# A nanobody against the helix and strand of a YciI family protein

The starting design is a 117-residue nanobody that sits across a helix and a neighbouring strand of its target, a YciI family protein from Weeksellaceae.

Target: MKYFIVNYTHPDEEGWKKFLQPHIDFLVDCVSKGYIYSSGPIMDSNVRSAMIIFSVESKAEAERLISEDPYTIHGQVGSCTIFEWTPLFGIMSNGTNEIPQELIS

Starting nanobody: EVQLVESGGGLVQPGGSLRLSCVGSGRLSDIFYMGWYRQAPGQEPEFLARIFESGYTNYADSVKGRFTISRDLAKSTVYLQMDYLKPEDTAVYYCNALGSGSDGAAWGQGTQVTVSS

Computed backbone of the complex, before any changes:
């Protein structure tokens, strides 16, 4: 199981609002299937933005889910970044609260 | 900034094939995905196919099995191979791309495809 941090931007506010409910329905479906570790808006940005952390087996699976997002389907994503992430510490983490030796060497 | 130019549209008989090309100006290594949409008169734009940075491809159900997206990174080009064309495929076809980070989205000007006997 791997985690992928995806950041979206939505520079077209009207388009963002138009597809907001379909996007929420997509997110709820992903949550029900265990594909979302956490998701929410990025509150302190110049452009409307959101972060989705997918819990999936590969980058290609994360890309598949991105392709099914109504915002992607309807061209409402202004930019998108994706990073593989390993949760080690924190309240939401299933990690060990330790740094694995291989990340230090 | 990425700019996209489509080509390869035209008139074709039902059952025929066309290959659309979309040439990007700019660095495609900064592209998160590229894809194709179409729009017939009086209709909303329809997603057709997308190819991601990893090579993962995604297709609309309406064209799955008939259309194939591919790319040539050396030529900064994405292709849409369209086989077994039907009159219902008549539309203006658009290429789009989504850049990584602040590069933003880009759309081509469109190329007309007409399927008619």
């Amino acid at each position: 199981m791997k985690y992928f941090i995806v950041n979206y931007t939505h520079p077209d506010e009207e388009g963002w609002k138009k597809f907001l409910q379909p996007h929420i329905d997509f997110l709820v479906d992903c949550v029900s299937k265990g594909y979302i570790y956490s998701s929410g808006p990025i509150m302190d940005s110049n452009v409307r933005s959101a972060m989705i952390i997918f819990s999936v087996e590969s980058k290609a699976e994360a890309e598949r889910l991105i392709s099914e997002d109504p915002y992607t389907i309807h061209g409402q994503v202004g930019s998108c970044t994706i990073f593989e992430w390993t949760p080690l510490f924190g309240i939401m983490s299933n990690g060990t609260n330790e740094i694995p030796q291989e990340l230090i060497s | 900034e990425v700019q996209l130019v489509e080509s390869g549209g035209g008139l074709v008989q039902p059952g025929g094939s066309l290959r659309l090309s979309c040439v990007g100006s700019g660095r495609l290594s900064d592209i998160f995905y590229m894809g194709w949409y179409r729009q017939a008169p009086g209709q909303e734009p329809e997603f057709l196919a997308r190819i991601f940075e990893s090579g993962y491809t995604n297709y609309a159900d309406s064209v799955k099995g008939r259309f194939t997206i591919s790319r040539d990174l050396a030529k900064s080009t994405v292709y849409l191979q369209m086989d077994y064309l039907k009159p219902e495929d008549t539309a203006v076809y658009y290429c789009n791309a989504l850049g990584s980070g602040s590069d933003g989205a880009a759309w081509g000007q469109g190329t007309q495809v007409t399927v008619s006997s």

Residues are numbered sequentially along each chain, not by an antibody scheme. CDR2 covers the helix: F52 and Y56 lie against the target's E63 to S67 stretch, while S54 and N58 hydrogen-bond to its two ends. The binder's Y33, Y37 and R50 gather around target T72. F32 of CDR1 spans helix and strand, and CDR3 follows target V77 to C80.

Every structure and binding effect here comes from computation, so each is a plausible guess and not a measurement. Each candidate carries mutations in the best nanobody so far, called the reference, and replaces it only if predicted to be better.

## CDR3 and the flanks of CDR2

The first candidate, E53S/L98G, changes a glutamate that forms a salt bridge with target K59 and a leucine that rests on target V77 to C80. Relative to the reference, the pair makes the predicted interaction weaker. No reliable bound arrangement emerges. Losing either the charge or the nonpolar cover over the strand could be responsible.

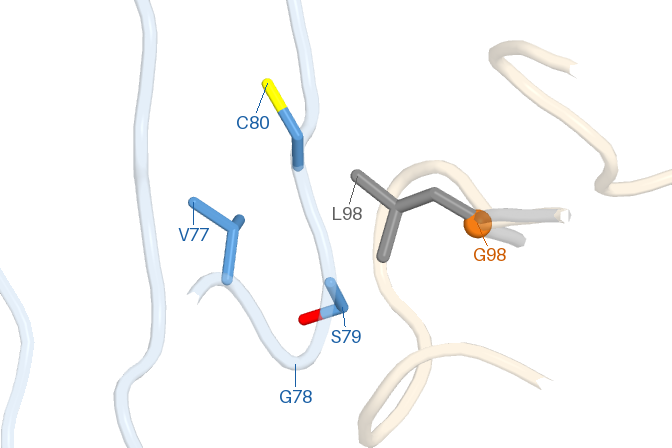
L98G laid onto the earlier design's pose near target V77 to C80, with the old side chain gray, the new one orange and target residues blue. Throughout, dashed lines are the polar contacts of just the one model drawn; some don't hold up in repeat predictions, and the text doesn't count them.

G104D replaces a CDR3 glycine that grazes target G78 and S79. The sequence containing it is predicted to bind more loosely. Its placement is uncertain, but a carboxylate may be hard to accommodate so near the strand, or the loop may need glycine's flexibility.

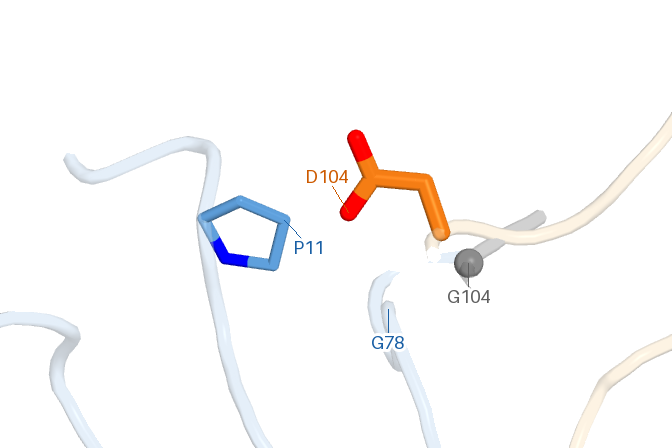
G104D near target P11 and G78.

N58H alters a CDR2 residue that leans on target S67 and hydrogen-bonds to it. Per the model, the mutation probably enhances recognition, and it enters the reference. Histidine keeps the bond and also reaches target E68, suggesting that its ring covers more of the helix while remaining polar. Elsewhere, F47 meets target I73, R50 bonds to target S67, and the G99 backbone pairs with that of target C80, although the E53 salt bridge is lost.

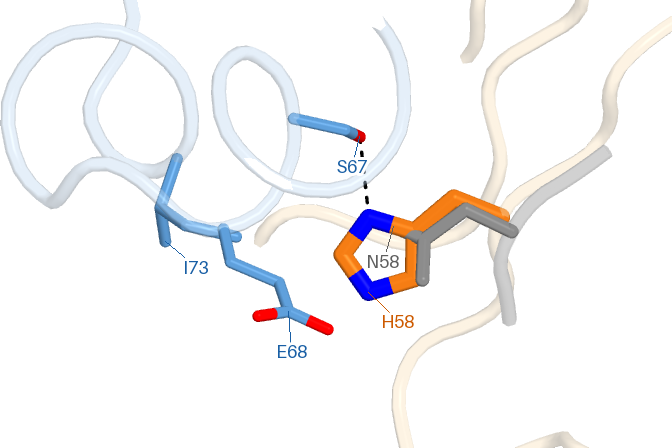
N58H with target S67, E68 and I73.

L98F/S100R enlarges two CDR3 residues, one lying on target V77 to S79 and the other skimming target S79 to T81. This variant's computed affinity appears far lower than that of the reference. With no dependable complex to inspect, crowding along the strand is only a possibility, and neither mutation can be singled out.

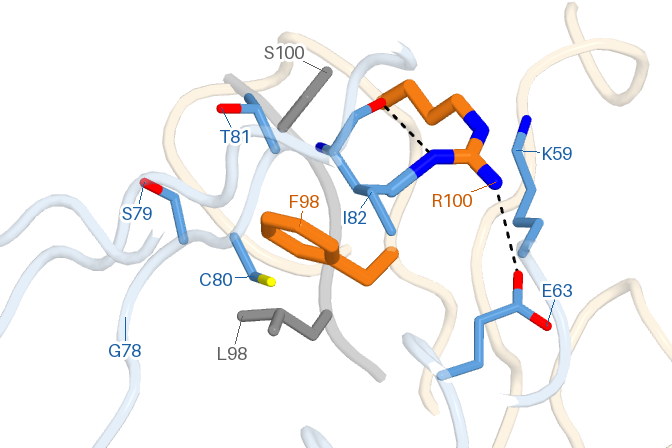
L98F/S100R with target K59, E63 and G78 to I82.

## Around target T72 and the nonpolar patch

R50N shortens an arginine that lies against target T72 and hydrogen-bonds both to its backbone and to target S67. As a variant of the reference, it is a weaker predicted binder. Asparagine hardly reaches the threonine, and the binder's H58 and G99 lose their hydrogen bonds, though the E53 salt bridge returns. Arginine's length and multiple donors probably let it tie this region together.

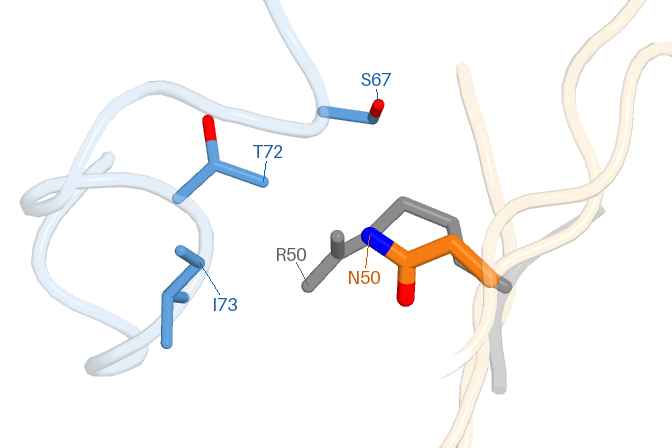
R50N with target S67, T72 and I73.

In CDR1, F32I/Y33F changes the residue touching target I66, C80 and I82, along with its neighbour on target T72. Once these mutations are made, the binder is expected to grip far more tightly than the reference does, and both are carried forward. I32 retains target C80 and I82, and F33 stays on target T72. The contacts alone do not explain so large a gain. A compact branched side chain may fit the nonpolar patch better, or removing the hydroxyl may make the ring cheaper to bury.

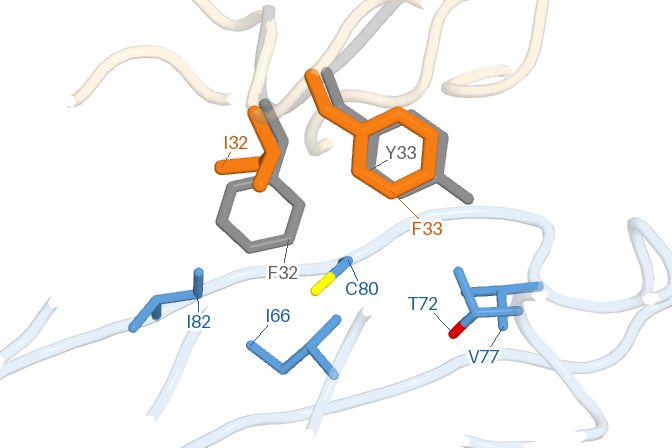
F32I/Y33F with target I66, T72, V77, C80 and I82.

I32F/G99R restores phenylalanine against target C80 and I82 and replaces the glycine whose backbone bonds to target C80. The pair makes the modelled interaction far weaker than that of the reference. No trustworthy placement is found. The result would fit a preference for isoleucine at 32, but a bulky, charged residue at 99 could equally account for it.

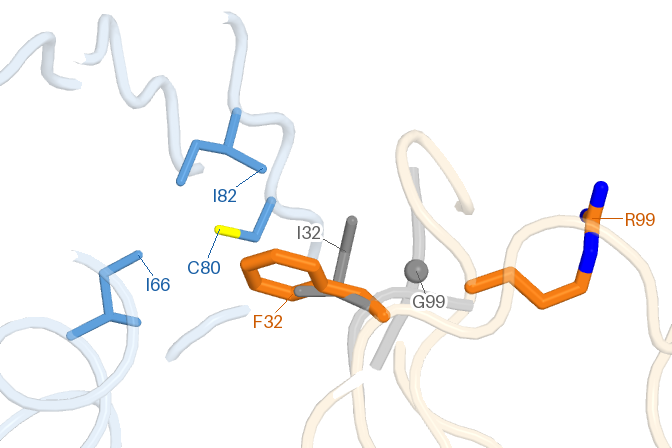
I32F/G99R with target I66, C80 and I82.

## The strand edge and the polar contacts of CDR2

S100R, now alone, replaces the serine in light contact with target S79 to T81. This sequence is computed to bind more loosely. The arginine comes close to target K59, where like charges probably repel. The backbone bond to target C80 also shifts from G99 to G101, hinting at a displaced loop, while E53 regains its salt bridge.

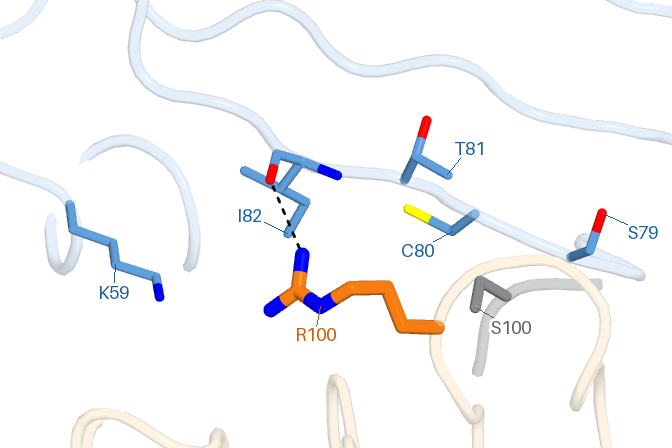
S100R with target K59 and S79 to I82.

G99T/A105Q alters two residues whose backbones pair with the strand, at target C80 and G78 respectively. According to the model, the combination probably impairs recognition. Both bonds survive, and Q105 adds another to the backbone of target V77, but it no longer nestles against target G78 as alanine does, and I32 loses target I82. An added hydrogen bond may not repay poorer packing.

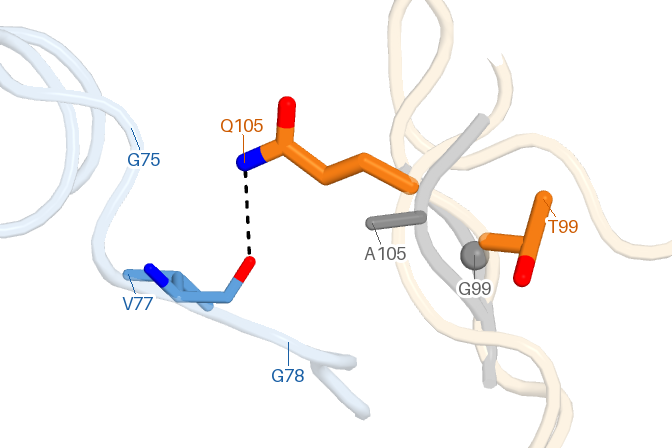
G99T/A105Q with target G75, V77 and G78.

R50G/D103A removes the arginine bonded to target S67 and T72, together with a CDR3 aspartate that has no lasting contact. The predicted affinity is far lower than that of the reference. Neither new residue engages the target steadily. The binder's F33, Y37 and H58 each give up an interaction, while Y37 and W107 come to touch target G75. Given R50N, the missing arginine is the likelier cause, although D103A is not tested separately.

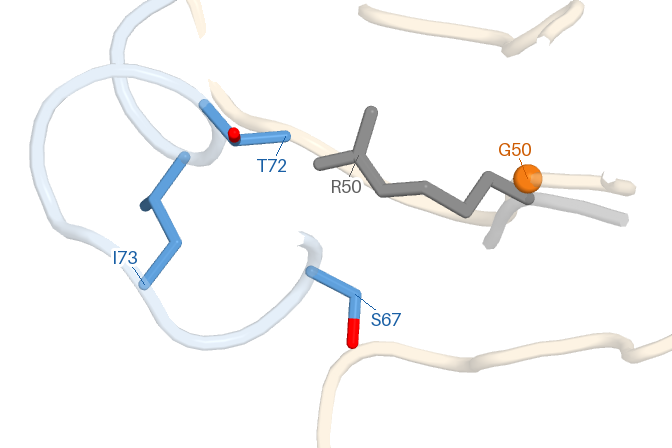
R50G with target S67, T72 and I73.

G99Q adds a side chain where the binder's backbone pairs with target C80. This variant of the reference is predicted to be a far weaker binder, and it has no well-defined position on the target. In this version of CDR3, glycine may permit a conformation that glutamine disfavors.

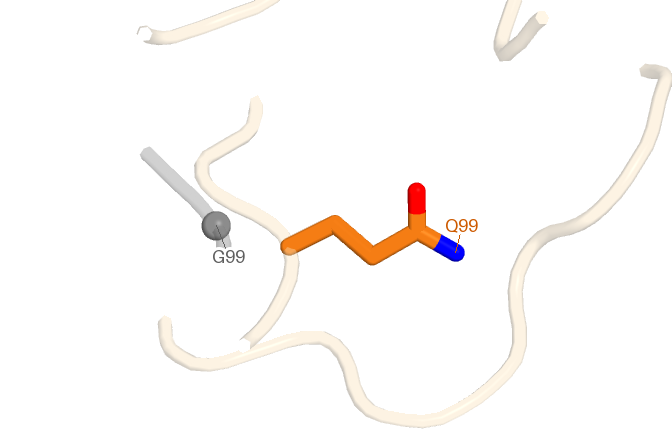
G99Q, with no target residue near enough to be drawn.

S54I/G104A changes a serine hydrogen-bonded to target E63 and a glycine whose backbone now pairs with target G78. With both mutations made, the binder is expected to hold on far more loosely than the reference. The complex cannot be placed with confidence. Isoleucine lacks serine's hydroxyl, and alanine could hinder the strand pairing, so either may contribute.

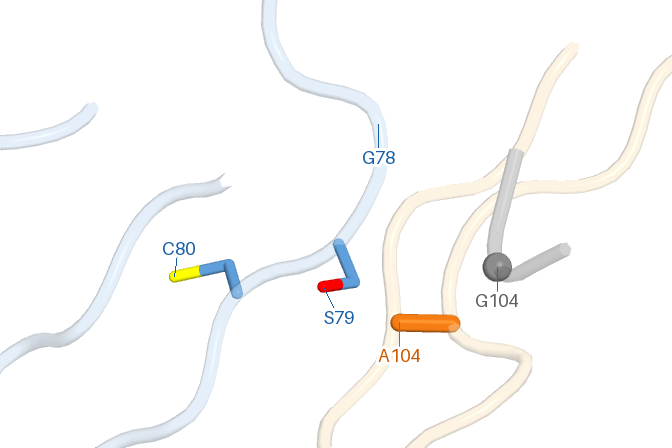
G104A with target G78, S79 and C80.

F33I/S100N replaces the ring on target T72 and the serine that brushes target S79 to T81. Relative to the reference, it makes the computed interaction far weaker. No convincing bound structure results. Isoleucine may cover the threonine less well than a flat ring, but the pair does not isolate that effect.

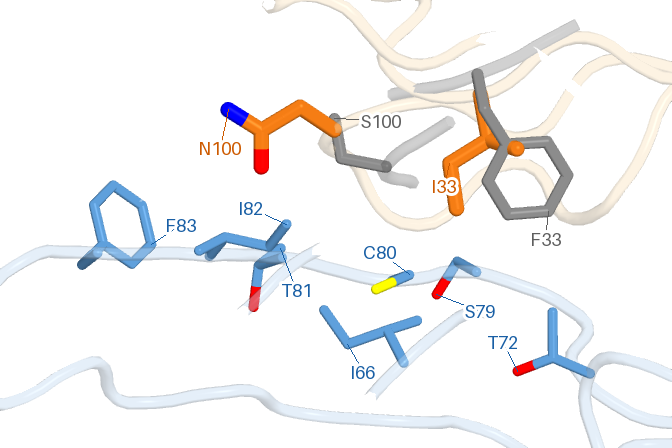
F33I/S100N with target I66, T72 and S79 to F83.

S100N by itself changes only that lightly engaged serine beside the strand. The resulting sequence is predicted to bind far more loosely. Asparagine settles on target T81 and bonds to the backbone of target I82, but F33 leaves target T72 and Y37 loses its bonds to target T72 and I73. The binder's E53 regains target K59 while approaching the like charge of target E63. The new strand contacts seem to come at the price of tilting the binder away from its other supports.

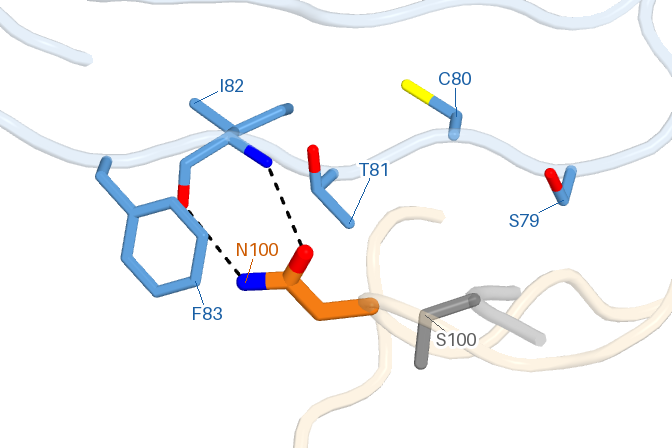
S100N with target S79 to F83.

## The base of CDR3 and the helix face

T57I/L98V combines a CDR2 position lacking steady contact with the leucine on target V77, S79 and C80. Per the model, the pair probably enhances recognition, and this candidate becomes the reference. V98 keeps the same partners, and I57 remains out of contact. F33 now also reaches target C80, while R50 rests on target T72 and bonds to the backbone of target S67. The smaller valine may let the surfaces close up, though an indirect effect of I57 is also possible.

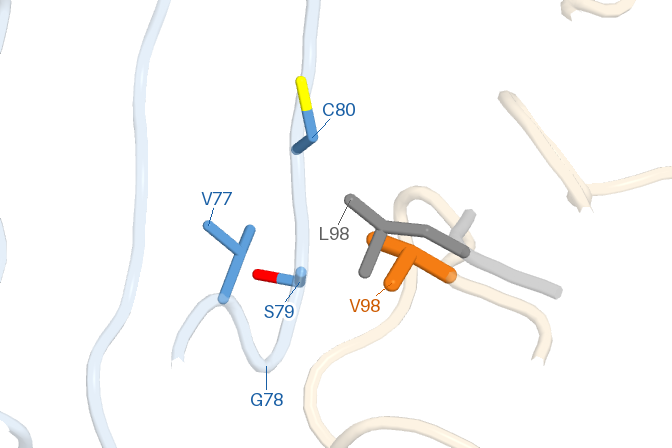
L98V with target V77 to C80.

S100N/S102G alters the serine skimming target S79 to T81 and another with no persistent contact. The sequence containing both binds with about unchanged tightness in the prediction, so the reference stays. Here N100 only grazes the strand, and the G101 backbone bonds to target S79. The earlier penalty of S100N is absent, perhaps because G102 or the newly adopted mutations let the loop accommodate it.

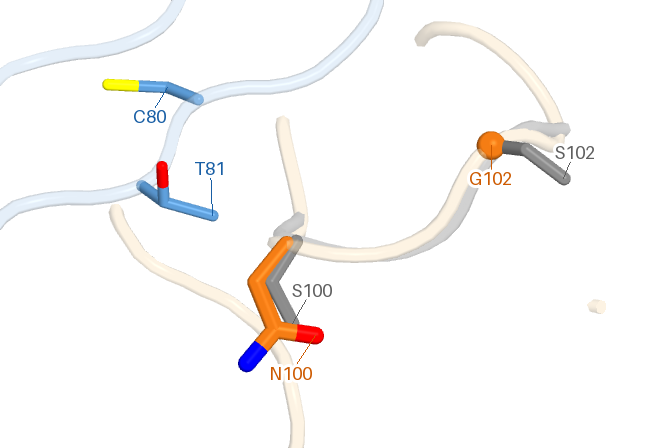
S100N/S102G with target C80 and T81.

G99Q/S102G changes the glycine paired with target C80 and the same unengaged serine. The variant's modelled affinity seems about the same as that of the reference, and it is not adopted. Q99 preserves the backbone bond, and G102 lightly meets target S79. Glycine at 99 is thus apparently dispensable in some sequence contexts.

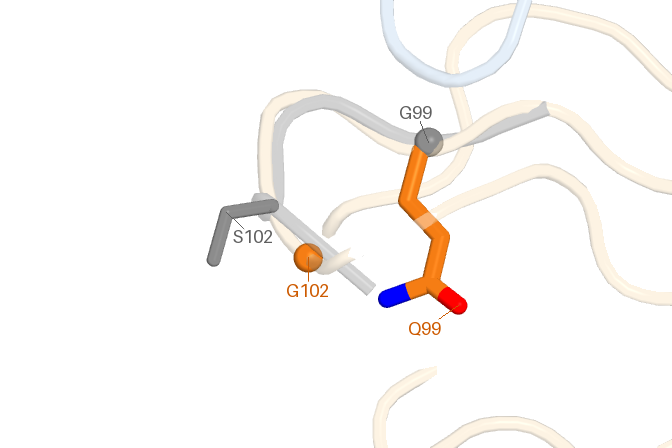
G99Q/S102G, with no target residue within drawing range.

R50K/F52Y makes conservative exchanges at the arginine bonded to target S67 and T72 and at the ring lying on target E63, I66 and S67. Once they are made, the predicted grip is far looser than that of the reference. Lysine keeps target T72 but loses target S67, and tyrosine loses target I66. H58 also parts from target E68, and E53 moves toward target K59 and E63. Lysine probably cannot reproduce arginine's branching hydrogen bonds, and the added hydroxyl may displace the ring, but their shares are unknown.

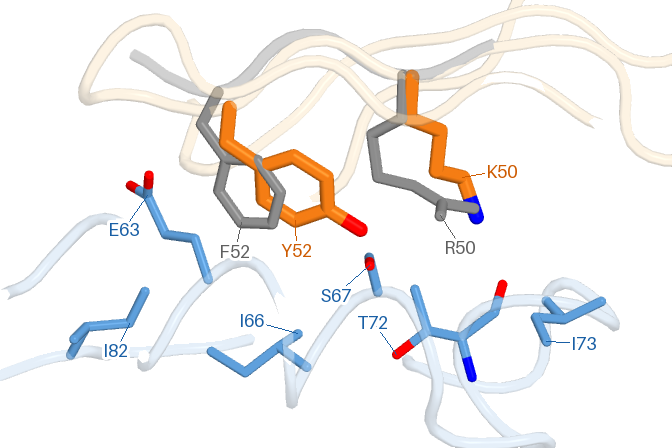
R50K/F52Y with target E63, I66, S67, T72, I73 and I82.

E53D/S100N shortens a glutamate that now has no steady partner and again replaces the serine grazing target S79 to T81. The candidate is predicted to be about as effective a binder as the reference, which is retained. D53 lies near the like charge of target E63, and N100 just brushes target C80 and T81. Any repulsion appears to be small or offset.

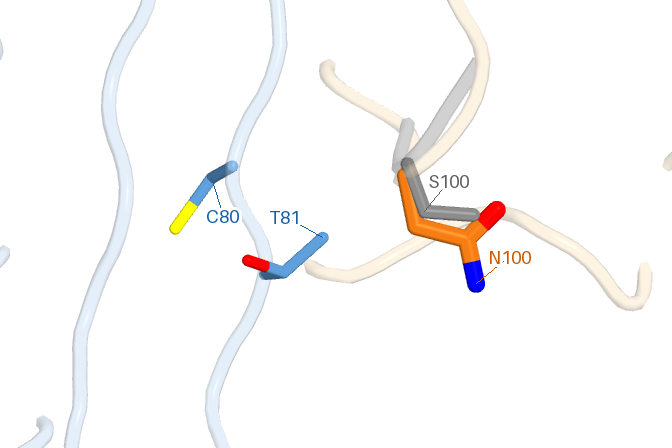
S100N beside target C80 and T81.

## The interface as a whole

The best design overall carries F32I/Y33F/T57I/N58H/L98V. It is predicted to bind far better than the starting nanobody, with a confidently modelled interface.

Final nanobody: EVQLVESGGGLVQPGGSLRLSCVGSGRLSDIIFMGWYRQAPGQEPEFLARIFESGYIHYADSVKGRFTISRDLAKSTVYLQMDYLKPEDTAVYYCNAVGSGSDGAAWGQGTQVTVSS

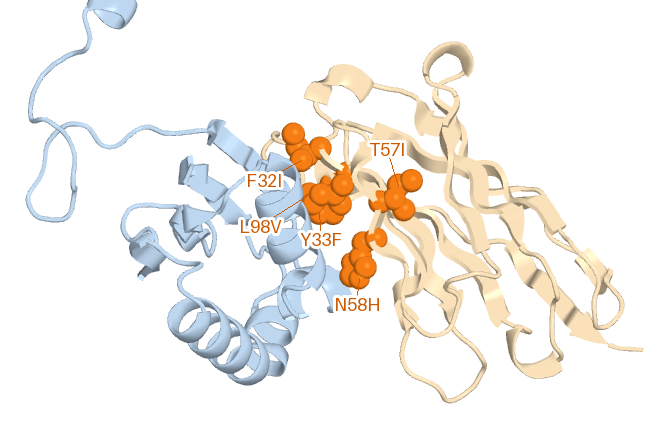
The final complex, with the target pale blue, the binder pale orange and side chains that differ from the start as orange spheres.

On the helical side, the predictions favor a polar network flanked by rings. Arginine at binder position 50 links target S67 and T72, and histidine at 58 bonds to target S67 while covering target E68. F52 and Y56 lie on the helix, and S54 bonds to target E63. The framework also takes part: Y37 bonds to the backbone of target T72 and I73, F47 covers target I73, and E44 forms a salt bridge with target K18.

Between helix and strand, they favor nonpolar side chains of the right size, with isoleucine at 32, phenylalanine at 33 and valine at 98 converging on target C80. These arrive in paired mutations, so their individual contributions are unresolved. Along the strand, they favor backbone pairing from binder positions 99 and 105 to target C80 and G78, with small residues the safest choice.

The predictions argue against replacing R50 or G104 in the binder, against arginine at 100 and, less certainly, against glycine or phenylalanine at 98. Glutamine at 99 and asparagine at 100 are costly in one context and tolerated in another, with no predicted gain. A salt bridge to target K59 appears unnecessary, and extra hydrogen bonds to the strand are disfavored when they cost existing contacts around target T72 or I82.